Student: The target is HypA, a hydrogenase maturation factor from Ignavibacterium. Where does the binder sit on it?

Tutor: Mainly along the helical stretch from I41 to I52, reaching the following loop and M1 and L4 near the start of the chain. All structures and binding outcomes here are computed rather than measured.

Student: Here is the target sequence: MHELSIAQNIIQIVNSSVEKDKLSLVDKIYLKIGLLSNVLIESLNFSYTSIIDNTPLKNSILYIELLPIKIRCNDCNEINTTNDFIFTCPDCKSSAINVISGDEMIISSIHLKDESE

And the starting minibinder, 75 residues long: DIMEEFEQVRRAAFTYVRREAERTGRMSEEQLERALERLERRLDRVEERIRAGEKFADEEELIDRLAEIVFAVLQ

Folding the sequences together gives this model.
Amino acid sequence: MHELSIAQNIIQIVNSSVEKDKLSLVDKIYLKIGLLSNVLIESLNFSYTSIIDNTPLKNSILYIELLPIKIRCNDCNEINTTNDFIFTCPDCKSSAINVISGDEMIISSIHLKDESE
Amino acid sequence: DIMEEFEQVRRAAFTYVRREAERTGRMSEEQLERALERLERRLDRVEERIRAGEKFADEEELIDRLAEIVFAVLQ
Repeated sequence: MHELSIAQNIIQIVNSSVEKDKLSLVDKIYLKIGLLSNVLIESLNFSYTSIIDNTPLKNSILYIELLPIKIRCNDCNEINTTNDFIFTCPDCKSSAINVISGDEMIISSIHLKDESE
Repeated sequence: DIMEEFEQVRRAAFTYVRREAERTGRMSEEQLERALERLERRLDRVEERIRAGEKFADEEELIDRLAEIVFAVLQ
């Protein structure tokens, strides 16, 4: 499952980014995911929930923002965004298109609970 | 080993359903209770099949199977 592999990768990054004794304080993990990744949000959330159950991250939640696809036209050099998979230039209708972004998976921030004491 | 994995994903299924109901606010307490009862019955049947010898290729297949049940219960 594509989403399970993504969830496992997220956990690896969080484990390497947060001190071991503070992992249980991780509250929210903010993700930016490109539309070309074809990620099913509900499947990603369930996969994440399943693999964190017996870990210090068990109380953490994913917050996911979907990013549009960026294209550059080779004929007019304009950069446009698109949310569909039909790649023609909206300005000049050329099919000479380069996709310049759309497959991102970025952990943009990790929010920890306030540690009182 | 398959039973240990099943129990882990089973716990996650209940956790997920409760969290999703709380996050969306779209379910009354009565609706949530009925959804959890349906989830329990379906998961009990999966457990029975595992005890009777049904096999899963890996953890991914198990998660996929239980995800289908979870999403159906939340409809």

Each step changes the binder and is compared with the baseline, the best design so far. Is L66Y predicted to be good or bad for binding?

Tutor: Very bad. L66, in the binder's third helix, lies against target F46. With tyrosine, no reliable binding arrangement emerges, perhaps because the larger, more polar side chain fits poorly there.

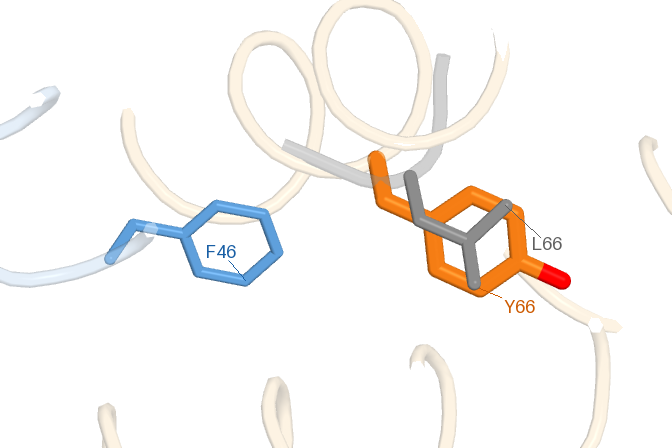
L66Y beside target F46, with the old side chain gray, the new one orange and target residues blue. Here and below, any dashes link polar atoms that lie close in one sampled model; a bond that most other predictions lack is treated as absent in the text.

Student: Suppose we introduce Q8E. What happens to predicted binding?

Tutor: It falls sharply. Q8, in the first helix, hydrogen-bonds to the backbone of target S50, while the variant has no dependable placement. Glutamate cannot donate that bond, and its charge may repel nearby target D53.

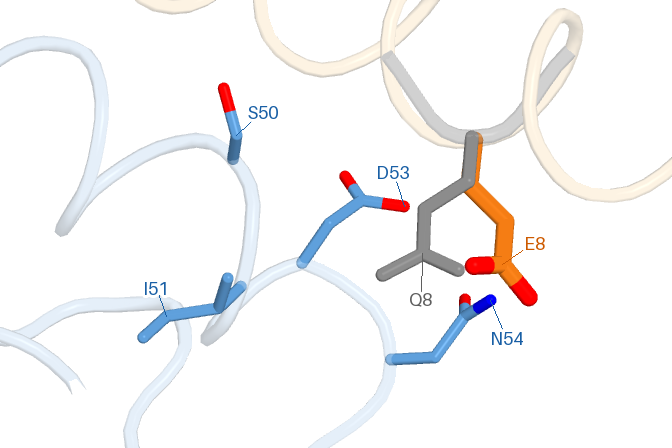
Q8E laid onto the earlier design's pose, with target S50, I51, D53 and N54.

Student: Is modelled binding worse or better with E7Q?

Tutor: Neither. Position 7 is also in the first helix, but makes no lasting target contact with or without its charge.

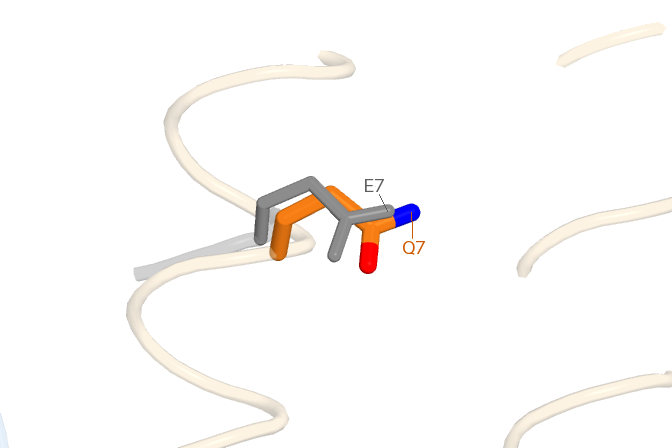
E7Q, with no target residue close enough to draw.

Student: Up, down or flat: predicted binding after E7Q/E68P?

Tutor: Up, and this becomes the baseline. Neither position holds a steady target contact before or after, though binder I63 shifts from target L4 to M1. Since E7Q alone is neutral, the proline probably matters, perhaps by adjusting the third helix. The contacts leave the gain unexplained.

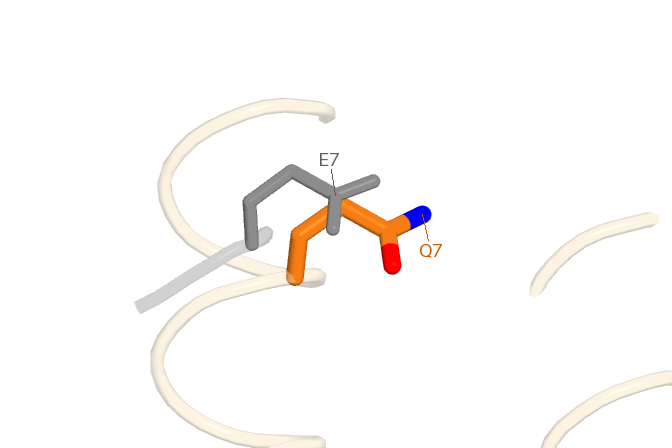
The E7Q change of E7Q/E68P, with no target residue near enough to show.

Student: Does L66I gain or lose predicted affinity against that baseline?

Tutor: It loses affinity. Leucine now only grazes target F46, and isoleucine makes fuller contact, but binder R19 loses its hydrogen bonds to the backbone of target K58 and S60. Branching near the backbone may disturb how the helices sit. Alongside L66Y, this suggests that shape matters here.

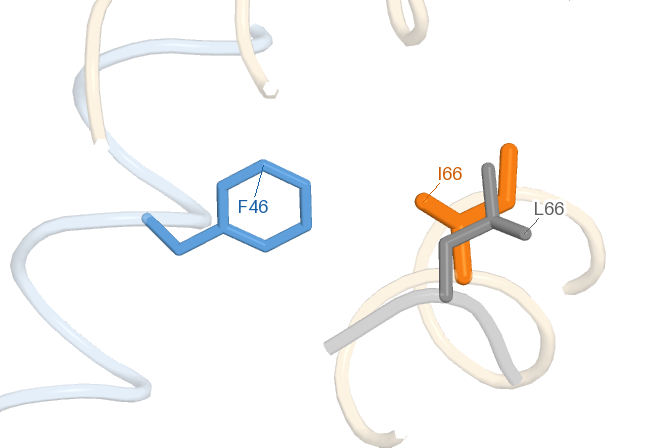
L66I beside target F46.

Student: Is F71Q good or bad for computed binding?

Tutor: Very bad. F71, late in the third helix, rests against target E42 and F46. With glutamine, the binder finds no convincing position, probably because this patch needs a hydrophobic cover.

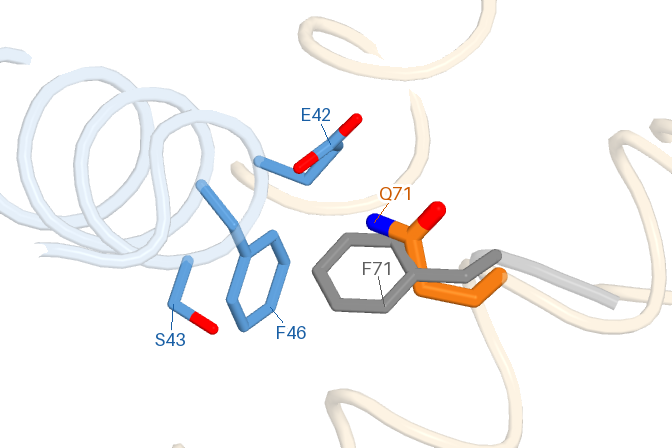
F71Q with target E42, S43 and F46.

Student: What happens to predicted binding with Y16F/E59I?

Tutor: It increases greatly, giving a new baseline. In the first helix, Y16 lies against target N45 and F46, and phenylalanine also reaches E42. E59, in the third helix, skims target S50 and I51, while isoleucine skims only S50.

Elsewhere, binder Q8 and E20 gain hydrogen bonds to target N54 and N45 respectively, although R19 loses its bond to target K58. Shedding polar groups may make burial easier, but this step cannot divide the credit.

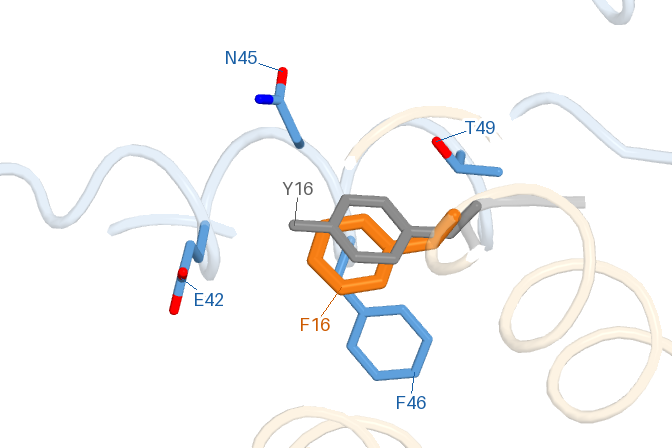
The Y16F change of Y16F/E59I, with target E42, N45, F46 and T49.

Student: Is binding expected to be worse or better with E30A?

Tutor: About the same. Position 30, in the second helix, has no persistent target contact either way. Binder E60 loses its hydrogen bond to the backbone of target M1, at little apparent cost.

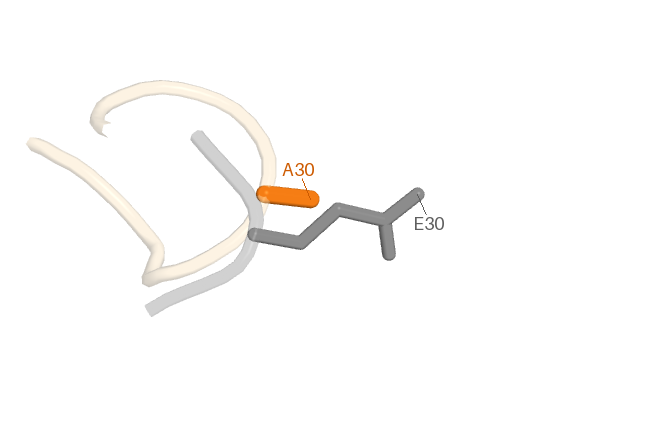
E30A, with no target residue within drawing range.

Student: Up, down or flat for Q8E on this baseline?

Tutor: Far down in the prediction. Glutamate keeps a hydrogen bond to target N54, but loses the S50 backbone bond and the contact with D53. Binder V9 also leaves target F46. The N54 bond seems unable to compensate.

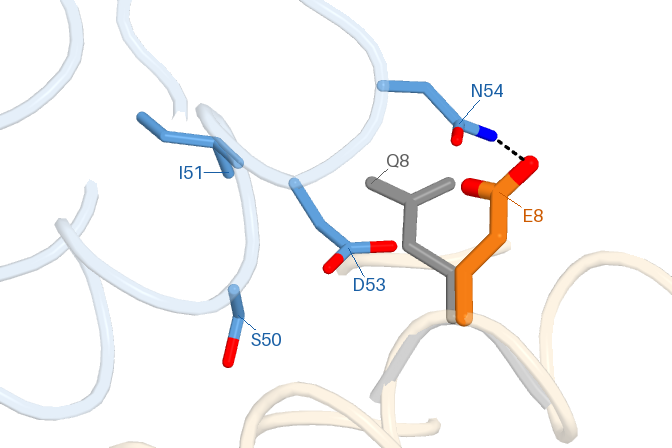
Q8E with target S50, I51, D53 and N54.

Student: Does Q8M/V9I gain or lose modelled affinity?

Tutor: It loses a great deal. Methionine still touches target D53 but gives up the hydrogen bonds to S50 and N54. Position 9 meets target F46 as either valine or isoleucine. The missing donor is a likely cause, though V9I could contribute.

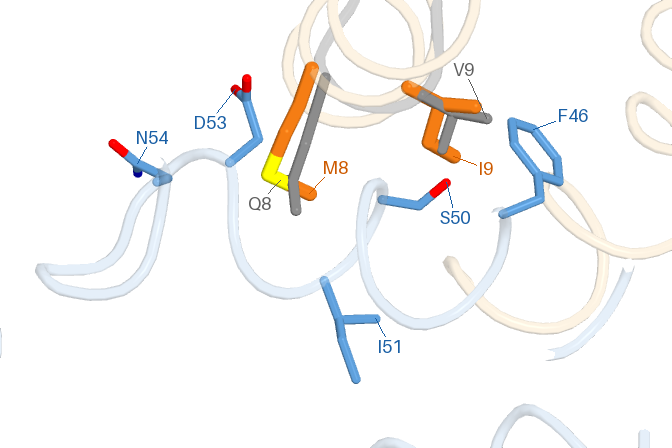
Q8M/V9I with target F46, S50, I51, D53 and N54.

Student: Good or bad for predicted binding: E20F?

Tutor: Very bad. E20, in the first helix, hydrogen-bonds to target N45, despite sitting near the like charge of target E42. With phenylalanine, the binder settles in a different pose, where the ring just brushes target L36. The polar contact may help set the orientation.

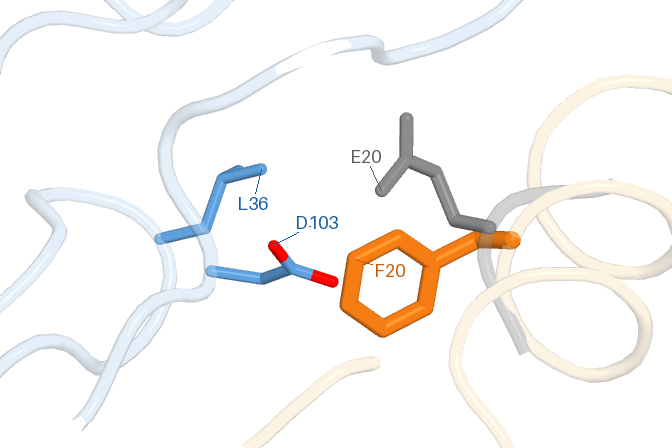
E20F with the old binder laid onto the new pose, showing target L36 and D103.

Student: And if we introduce V70I/F71L?

Tutor: Predicted binding stays put. Position 70 keeps its contact with target F46. Leucine at 71 loses F46 but retains E42 and S43, and binder R23 gains a salt bridge to target E42. Set against F71Q, this suggests that hydrophobicity matters more than a ring, at least with I70 alongside.

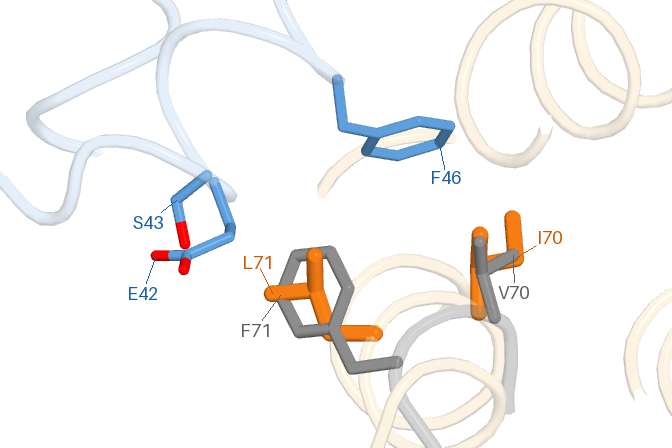
V70I/F71L with target E42, S43 and F46.

Student: Is computed binding worse or better with Q7E/F16Y?

Tutor: Essentially unchanged. Position 7 still has no stable target contact. Tyrosine keeps target N45 and F46 but loses E42, and the hydrogen bonds from binder Q8 to N54 and from E20 to N45 disappear. Since both changes are reversions, E68P and E59I together appear sufficient for the earlier gains. The baseline keeps Q7 and F16.

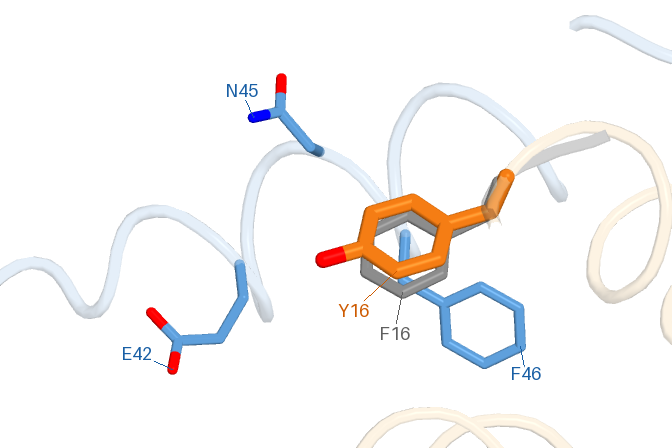
The F16Y change of Q7E/F16Y, with target E42, N45 and F46.

Student: Up, down or flat: expected binding after R11I?

Tutor: Steeply down. From the first helix, R11 forms a salt bridge with target D53 and a hydrogen bond to N54. Isoleucine makes neither and hardly reaches D53. This polar edge seems to want a long, positively charged partner.

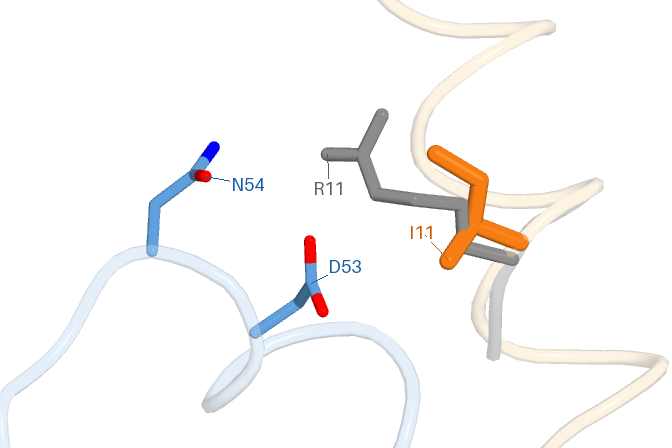
R11I with target D53 and N54.

Student: Does A12G gain or lose predicted affinity?

Tutor: It gains, and is carried into the baseline. A12 sits against target T49 and S50, whereas glycine makes a backbone hydrogen bond to T49. Binder V9 now reaches target S50, F16 reaches T49, and R19 regains its bond to K58. Glycine usually destabilizes a helix, but removing the methyl group may let these helices draw closer.

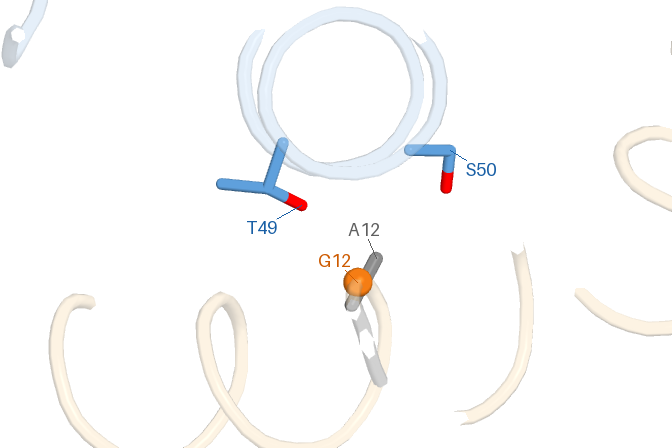
A12G with target T49 and S50.

Student: Is Q8E/V70I good or bad in the prediction?

Tutor: Very bad. In the baseline, Q8 bonds to the target's S50 backbone and V70 touches F46, but the variant yields no trustworthy complex. Q8E is the likelier cause, given its effect alone on earlier baselines.

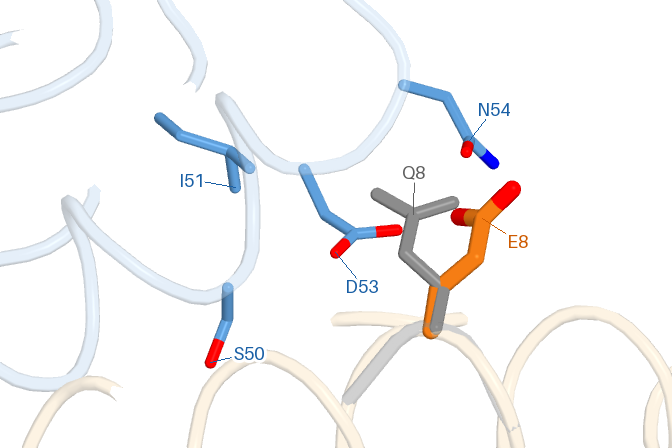
The Q8E change of Q8E/V70I laid onto the earlier design's pose, with target S50, I51, D53 and N54.

Student: What happens to modelled binding with Q8R/F16Y?

Tutor: It holds level, so the baseline stands. Arginine keeps the backbone bond to target S50, adds one to I51 and still touches D53. Tyrosine meets target E42, N45, F46 and T49, just as phenylalanine does. This fits a need for a hydrogen-bond donor at position 8.

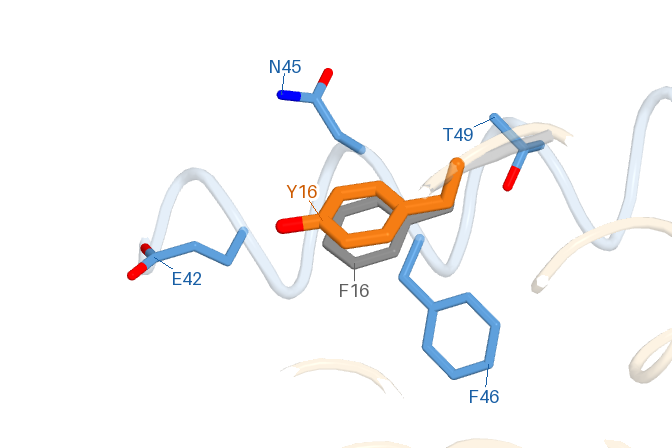
The F16Y change of Q8R/F16Y, with target E42, N45, F46 and T49.

Student: Which design is best overall?

Tutor: The one carrying E7Q/A12G/Y16F/E59I/E68P, predicted to bind far better than the start, with a confidently modelled interface: DIMEEFQQVRRGAFTFVRREAERTGRMSEEQLERALERLERRLDRVEERIRAGEKFADIEELIDRLAPIVFAVLQ

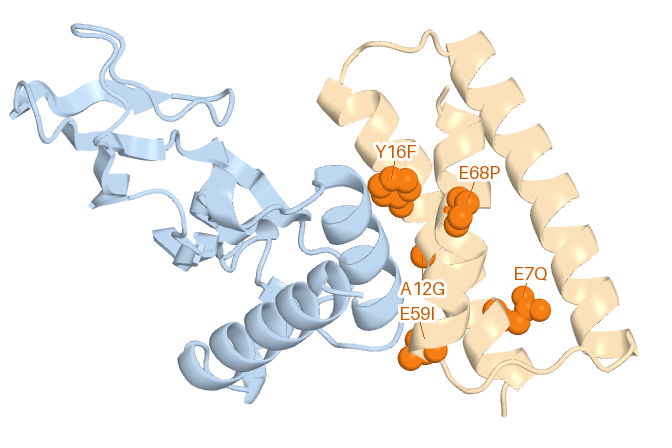
The whole final complex, with the target pale blue, the binder pale orange and the side chains that differ from the start as orange spheres.

Student: So what does this target want from a binder?

Tutor: The predictions favor a nonpolar surface around target F46, supplied by binder V9, A13, F16, I63, A67, V70 and F71. Position 16 accepts phenylalanine or tyrosine, 71 should stay hydrophobic, and leucine is the best residue tried at 66. Glycine at 12 appears to allow a close approach to target T49.

Around that core, they favor a donor at 8 for the target's S50 backbone, arginine at 11 for D53, and glutamate over phenylalanine at 20. Binder R19 ties into the backbone of target K58 and S60. I59 and P68 are worth keeping, though neither is tried alone. The changes to avoid are Q8E, Q8M/V9I, R11I, E20F, L66Y, L66I and F71Q.